# Nanobody contacts with the RelE toxin

The target is the mRNA-degrading endonuclease RelE from Balneolaceae, the toxin of the RelBE toxin-antitoxin system.

Target sequence: MKIIYAISFKKDLSKINDRNTRQQIKRAIQKAKKVDDFKKITNIKSIKGEKNAFRLRAGDYRIGLYLHEDTLELVRVAHRKDIYRLFP

Starting nanobody, numbered sequentially along the chain: QVQLQESGGGLVQPGGSLRLSCAASGRTDSTYAMGWFRQAPGKGREFVASIITFNGRTDYTDSVKGRFTISRDNAKNTMYLQMNNLKPEDTATYYCARADYAGGPYRAERYQHWGQGTQVTVSS

This is the structural model for those sequences.
């Protein structure tokens, strides 16, 4: 899958200083990048009421993203307790 | 900062055509959505059409499908809305808008940059 990073995602990520958390986020992104079909992505859930929007799990964190054919647009990253009010 | 300027509005008879233009100036990042919204007096702002810059995908509200066509000229940094077979219910102020990311292009709250609007009036 192709990955594009929104400015909002980069801003969120810059606020996360915990080394283990950053590594879990990196691994989740790299795993998604290596597959050639969205259906092969694991640890992902659709968002009710928002077309092509998903949350990808990275430990206790969630990556809010949009699917555009073969491309994942990463928009937000936050702790699972916070992502619902930030994304979509 | 991004600035947006609409043009091409006017008065037309039912069944007529207009072409709206939206010239953008400022930052031209590679990944964003542009869209057209409209607002009739006493009503909320309604999604009309959108285009995603990196893949060219378009979306339309149901009431304009087959009649309106959104397009973009990358070289001119300009978006267009071709409006054919216009109806009295298409009468509104039309706004162009830009979102800083491409997902969710039908929601007005996703757009950070707005033009001032151009009036379209469809009347006999």
């Amino acid at each position: 899958m192709k990955i594009i990073y929104a400015i909002s995602f980069k801003k969120d990520l810059s606020k996360i200083n915990d080394r283990n958390t950053r590594q879990q986020i990196k691994r989740a992104i790299q795993k998604a990048k290596k597959v050639d079909d969205f259906k092969k992505i694991t640890n992902i859930k659709s968002i009710k009421g928002e077309k092509n929007a998903f949350r990808l799990r990275a430990g206790d964190y969630r990556i809010g993203l949009y699917l555009h054919e073969d491309t994942l647009e990463l928009v937000r990253v936050a702790h699972r307790k916070d992502i619902y009010r930030l994304f979509p | 900062q991004v600035q947006l300027q609409e043009s091409g509005g006017g008065l037309v008879q039912p069944g007529g055509s207009l072409r709206l233009s939206c010239a953008a100036s400022g930052r031209t990042d590679s990944t964003y959505a542009m869209g057209w919204f409209r607002q009739a007096p006493g009503k909320g702002r309604e999604f009309v059409a959108s285009i995603i810059t990196f893949n060219g995908r378009t979306d339309y509200t149901d009431s304009v499908k087959g009649r309106f066509t959104i397009s973009r000229d990358n070289a001119k940094n300009t978006m267009y809305l071709q409006m054919n077979n216009l109806k009295p219910e298409d009468t509104a102020t039309y706004y162009c808008a830009r979102a800083d990311y491409a997902g969710g292009p039908y929601r007005a709250e996703r757009y950070q940059h707005w033009g001032q609007g151009t009036q379209v009036t469809v009347s006999s």

Every structure and binding outcome described here is a computational prediction, not a measurement.

## CDR2, CDR3 and the target's strands

The first candidate carries G103Y in CDR3, where the glycine backbone hydrogen-bonds to target E73. It is expected to be a much weaker binder than the parent sequence, the best design so far. No reliable pose emerges, possibly because this close backbone approach leaves little room for a ring.

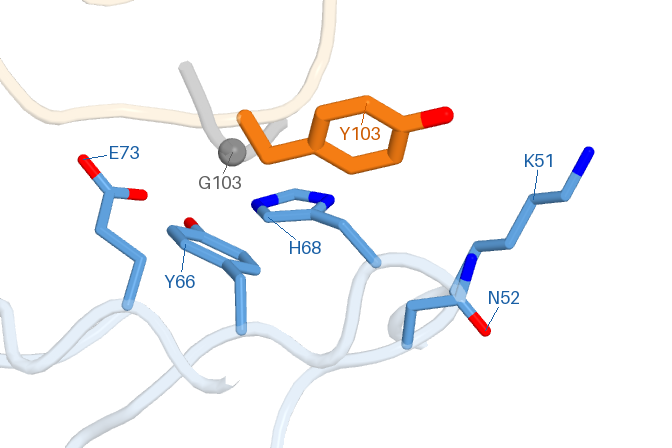
G103Y near target Y66, H68 and E73, with the old side chain gray, the new one orange and target residues blue. These views use one predicted model apiece and draw its polar contacts as dashes; only those that persist from model to model count as bonds in the text.

The next candidate pairs I52V in CDR2 with Y106K in CDR3, replacing residues that graze target H68 and K51, respectively. A far weaker binder is expected. The complex cannot be modelled confidently, and such marginal contacts do not explain why.

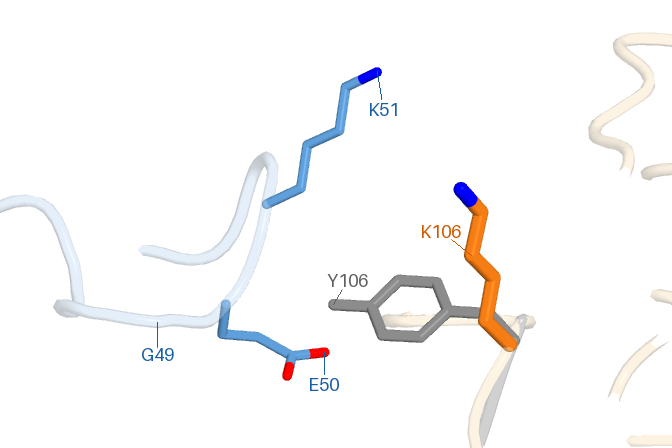
Y106K beside target E50 and K51, overlaid on the parent pose.

Y101M and R110M alter two CDR3 residues: Y101 rests against target Y66 and V75, and R110 against P88. This candidate is also expected to bind much more weakly. Its placement is uncertain. Flexible methionine may be a poor substitute for the flat ring, although either mutation could be responsible.

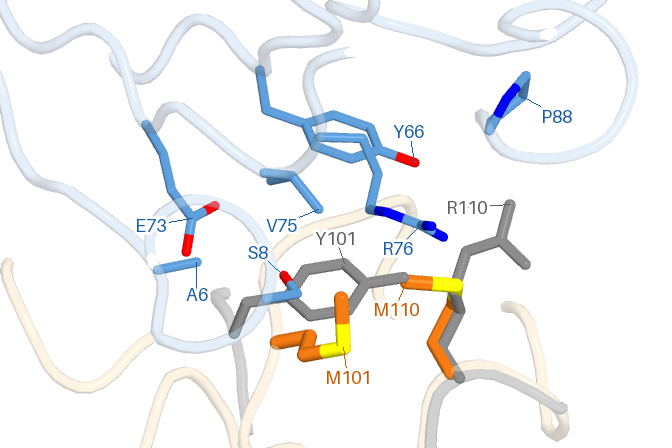
Y101M and R110M with target Y66, V75 and P88, overlaid on the parent pose.

G104Y replaces a glycine that brushes target E50 and Y66. The candidate is expected to bind about as well as the parent sequence, which is retained. The tyrosine lies against target K51 while binder R110 leaves P88, so the gain and loss may cancel.

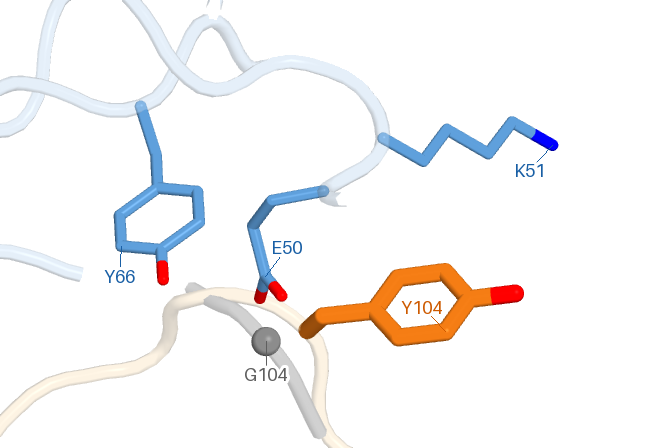
G104Y near target E50, K51 and Y66.

F54A removes a CDR2 ring that lies across target I4, H68 and T71, and the accompanying Y106R changes the residue grazing K51. Together they are expected to give a much weaker binder. No dependable pose is found. Lost aromatic packing is a plausible cause, but the effect of Y106R cannot be separated from it.

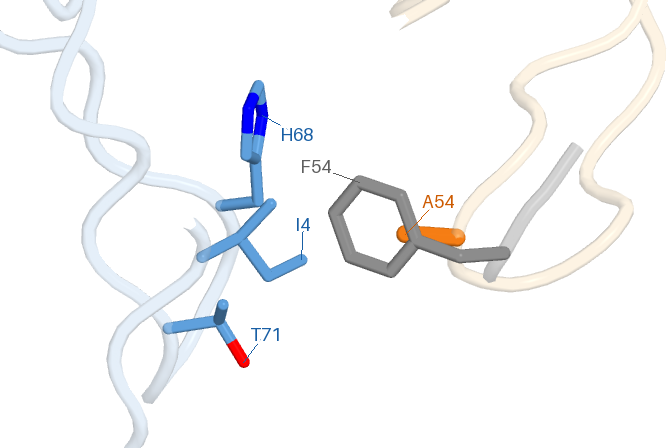
F54A facing target I4, H68 and T71.

## CDR1 and other loop positions

S30G changes a CDR1 serine with no stable target contact, while I52L rearranges the side chain bordering target H68. This candidate is expected to be a stronger binder and becomes the parent sequence. L52 still only skims H68, and G30 lightly meets target Y5, A6, I7 and K10. Binder D29 gains a salt bridge to K10 and T31 hydrogen-bonds to the Y5 backbone, although R110 leaves P88. Glycine may let CDR1 settle closer, but neither mutation is tested alone.

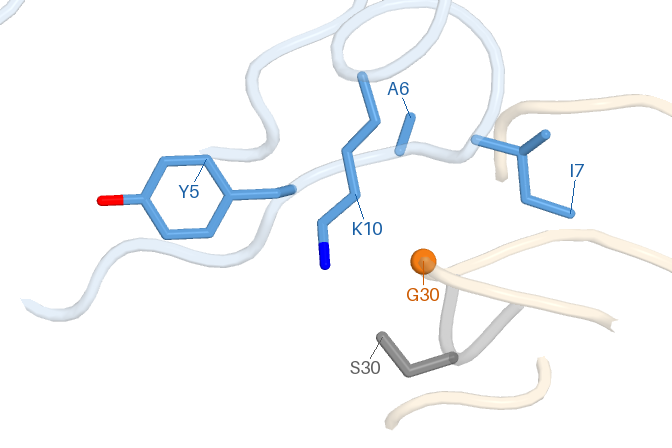
S30G beside target Y5, A6, I7 and K10, with the old binder overlaid on the new pose.

R107K follows in CDR3. The arginine originally engaged target G49 and E50, but has no persistent contact in the current parent sequence. A stronger binder is expected, and the mutation is carried forward. The lysine has no lasting partner either, so the contacts leave the gain unexplained.

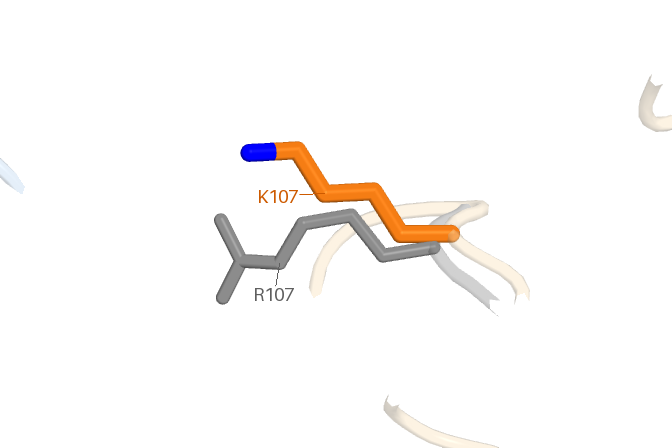
R107K, with no target residue close enough to draw.

T53S removes a methyl group from a CDR2 residue that makes no regular target contact. The candidate is expected to be a weaker binder. Serine likewise stays clear of the target. Binder T31 gains a hydrogen bond to target E73 and K107 a salt bridge to E50, but T28 loses I7 and D29 loses K10, suggesting an indirect disturbance of CDR1.

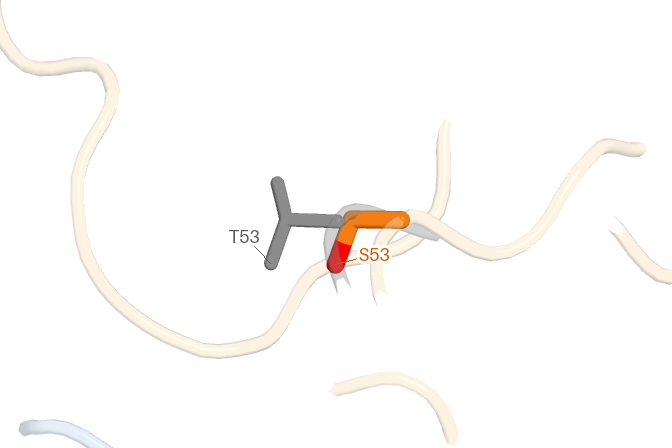
T53S, with no target residue within drawing range.

T31R replaces a threonine that packs against target I4 and forms backbone hydrogen bonds with Y5 and I7. The expected result is a far weaker binder. Arginine keeps the I4 contact but not the backbone pairing. Binder T28 and D29 also lose their partners, while K107 reaches target E50. The long side chain probably keeps CDR1 from lying close against the strand.

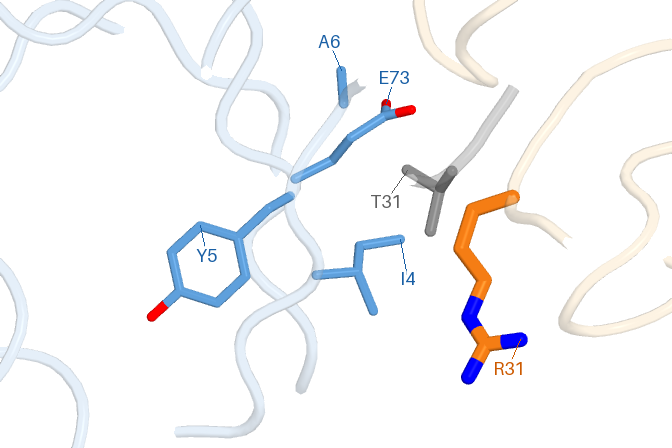
R31 in place of T31 (T31R), near target I4, Y5, A6 and E73.

## The loops around the target's first helix and adjoining strands

R98P, at the base of CDR3, changes a residue that only brushes target I7. The candidate is expected to be a much weaker binder. It has no convincing pose, perhaps because proline constrains the backbone and removes an amide hydrogen that supports the loop.

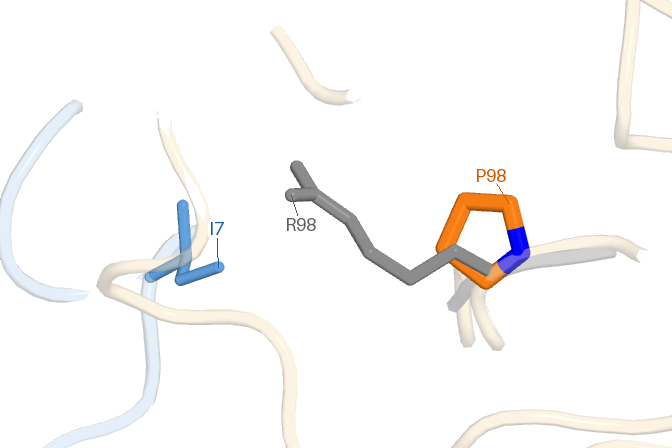
R98P near target I7, overlaid on the parent pose.

R98Y changes the same position, now together with D100Y. Binder D100 packs against target I7 and S8, hydrogen-bonds to both through its backbone and forms a salt bridge with K11. Again, a far weaker binder is expected. Y98 makes no stable contact, Y100 merely grazes A6, and binder T28 and D29 lose their hold. New contacts from Y32 to target I4, and from K107 and R110 to E50, apparently cannot replace those at the start of the helix.

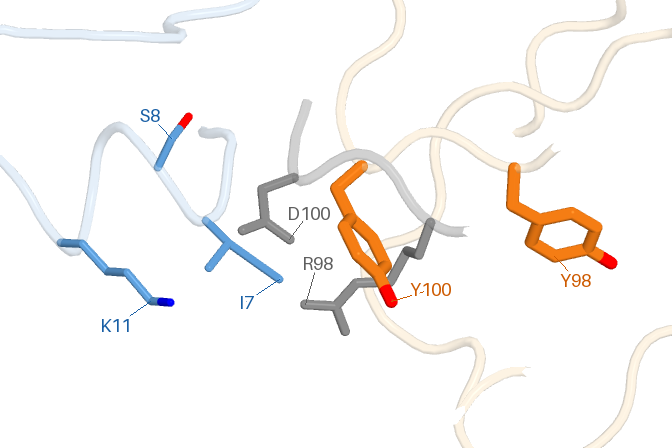
D100Y and R98Y with target I7, S8 and K11.

T53S returns alongside Y106P, at positions that both lack persistent contacts in the parent sequence. This candidate is expected to be a stronger binder, and both mutations are kept. Neither new residue engages the target, but binder T31 gains hydrogen bonds to E73 and the A6 backbone. Since T53S alone was unfavorable, proline appears to make the difference, perhaps by stiffening CDR3.

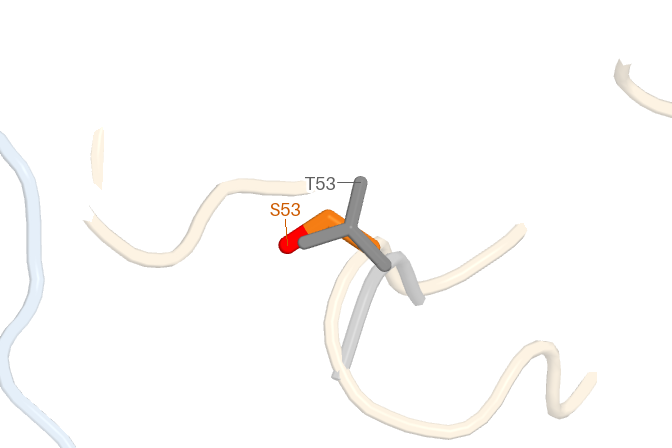
T53S in the double mutant, with no target residue near enough to show.

Y101R and G104R replace the ring against target Y66 and V75 and the glycine bordering Y66. The pair is expected to yield a much weaker binder. The pose is unresolved. As with Y101M, loss of the ring may matter, and burying charge on this patch could add to the cost.

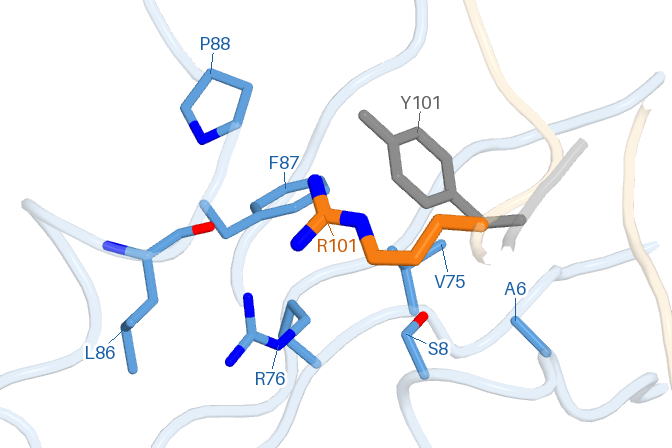
Y101R near target S8, V75, R76 and P88, overlaid on the parent pose.

D29W and T31H both fall in CDR1. D29 packs and pairs with target K10, while T31 rests on I4 and Y5 and hydrogen-bonds to E73 and the backbone from Y5 to I7. A weaker binder is expected. W29 meets I7, and H31 retains only I4. Binder R27 gains contact with I7 and F54 with T71, but Y32 and D100 lose I7. The added bulk seems to trade well-matched polar interactions for less useful packing.

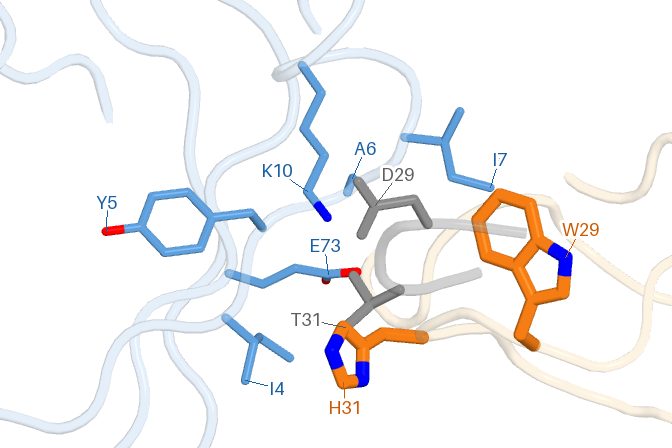
D29W and T31H near target I4, Y5, I7, K10 and E73.

D100A removes the carboxylate from the residue that holds target I7, S8 and K11. The candidate is expected to be a weaker binder. Alanine preserves the packing and backbone hydrogen bonds, but the K11 salt bridge disappears, as does the bond from binder T31 to target A6. The charge pair therefore probably contributes in its own right.

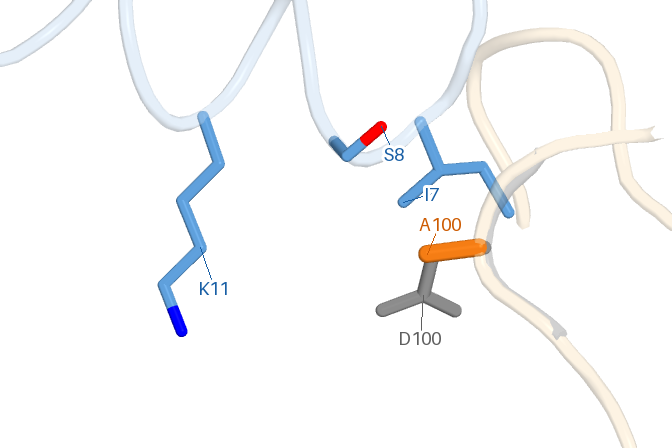
D100A beside target I7, S8 and K11.

A99S adds a hydroxyl to a CDR3 residue with no stable target contact. This candidate is expected to be a stronger binder and replaces the parent sequence. Serine gains no partner on the target, and binder T31 loses its bond to A6, so the contacts do not account for the improvement.

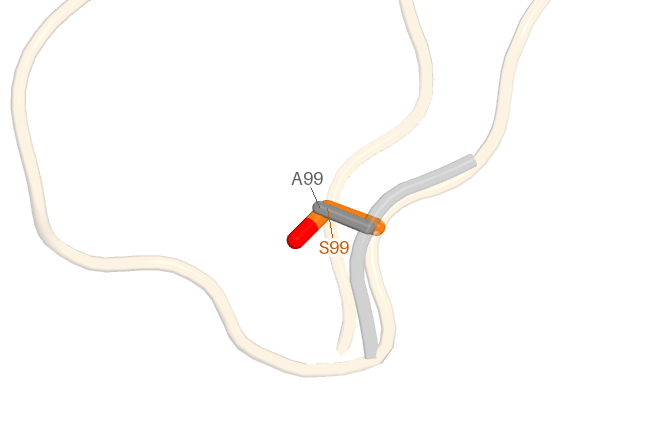
A99S, with no target residue close enough to draw.

G103L and G104Y replace the glycine bonded to target E73 and its neighbor, which skims E50 and Y66. A much weaker binder is expected. L103 keeps the E73 bond and meets H68, while Y104 finds no lasting partner. Binder Y101 shifts from Y66 to S8, D100 loses a backbone bond to S8, and T31 trades packing on Y5 for a hydrogen bond. Because G104Y was neutral in an earlier background and G103Y was unfavorable, bulk at 103 is the likelier cause.

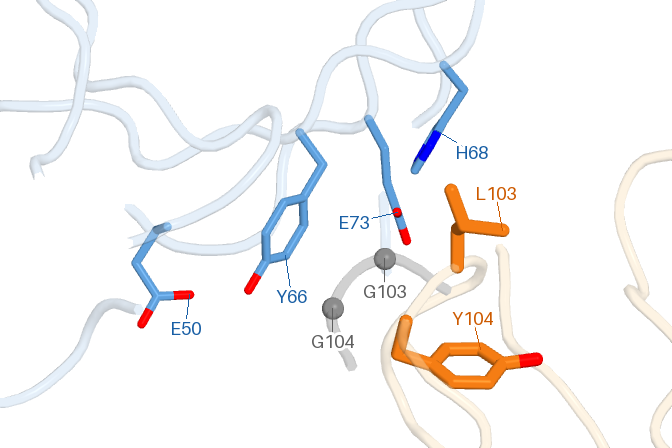
G103L and G104Y near target E50, Y66, H68 and E73.

## The interface as a whole

The best design combines S30G, I52L, T53S, A99S, Y106P and R107K. It has a confidently modelled interface and is expected to be a far stronger binder than the starting nanobody.

Final sequence: QVQLQESGGGLVQPGGSLRLSCAASGRTDGTYAMGWFRQAPGKGREFVASILSFNGRTDYTDSVKGRFTISRDNAKNTMYLQMNNLKPEDTATYYCARSDYAGGPPKAERYQHWGQGTQVTVSS

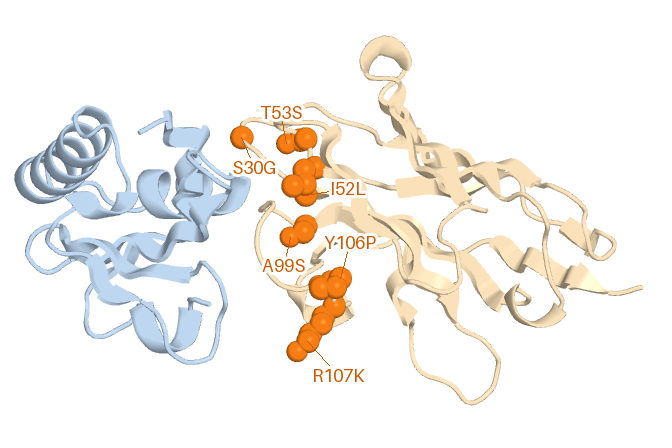
The final complex, with the target pale blue, the binder pale orange and mutated side chains as orange spheres.

The predictions favor a binder that follows the target's backbone from Y5 to S8, using a compact threonine at 31 and the main chain at 100. Aspartates at binder positions 29 and 100 complement target K10 and K11, while T28 and Y32 cover I7. Aromatic residues appear to suit the strands, with binder F54 on I4 and H68, and Y101 on Y66 and V75, although neither was changed alone. Target E73 takes hydrogen bonds from binder T31 and the backbone of A102 and G103, and target E69 pairs with binder R57.

The retained mutations make little direct contact and may act by shaping the loops. The predictions argue against large side chains at binder positions 31 and 103, proline at 98, removing the charge at 100, and gaining a salt bridge to target E50 at the expense of contacts with I7 and K10.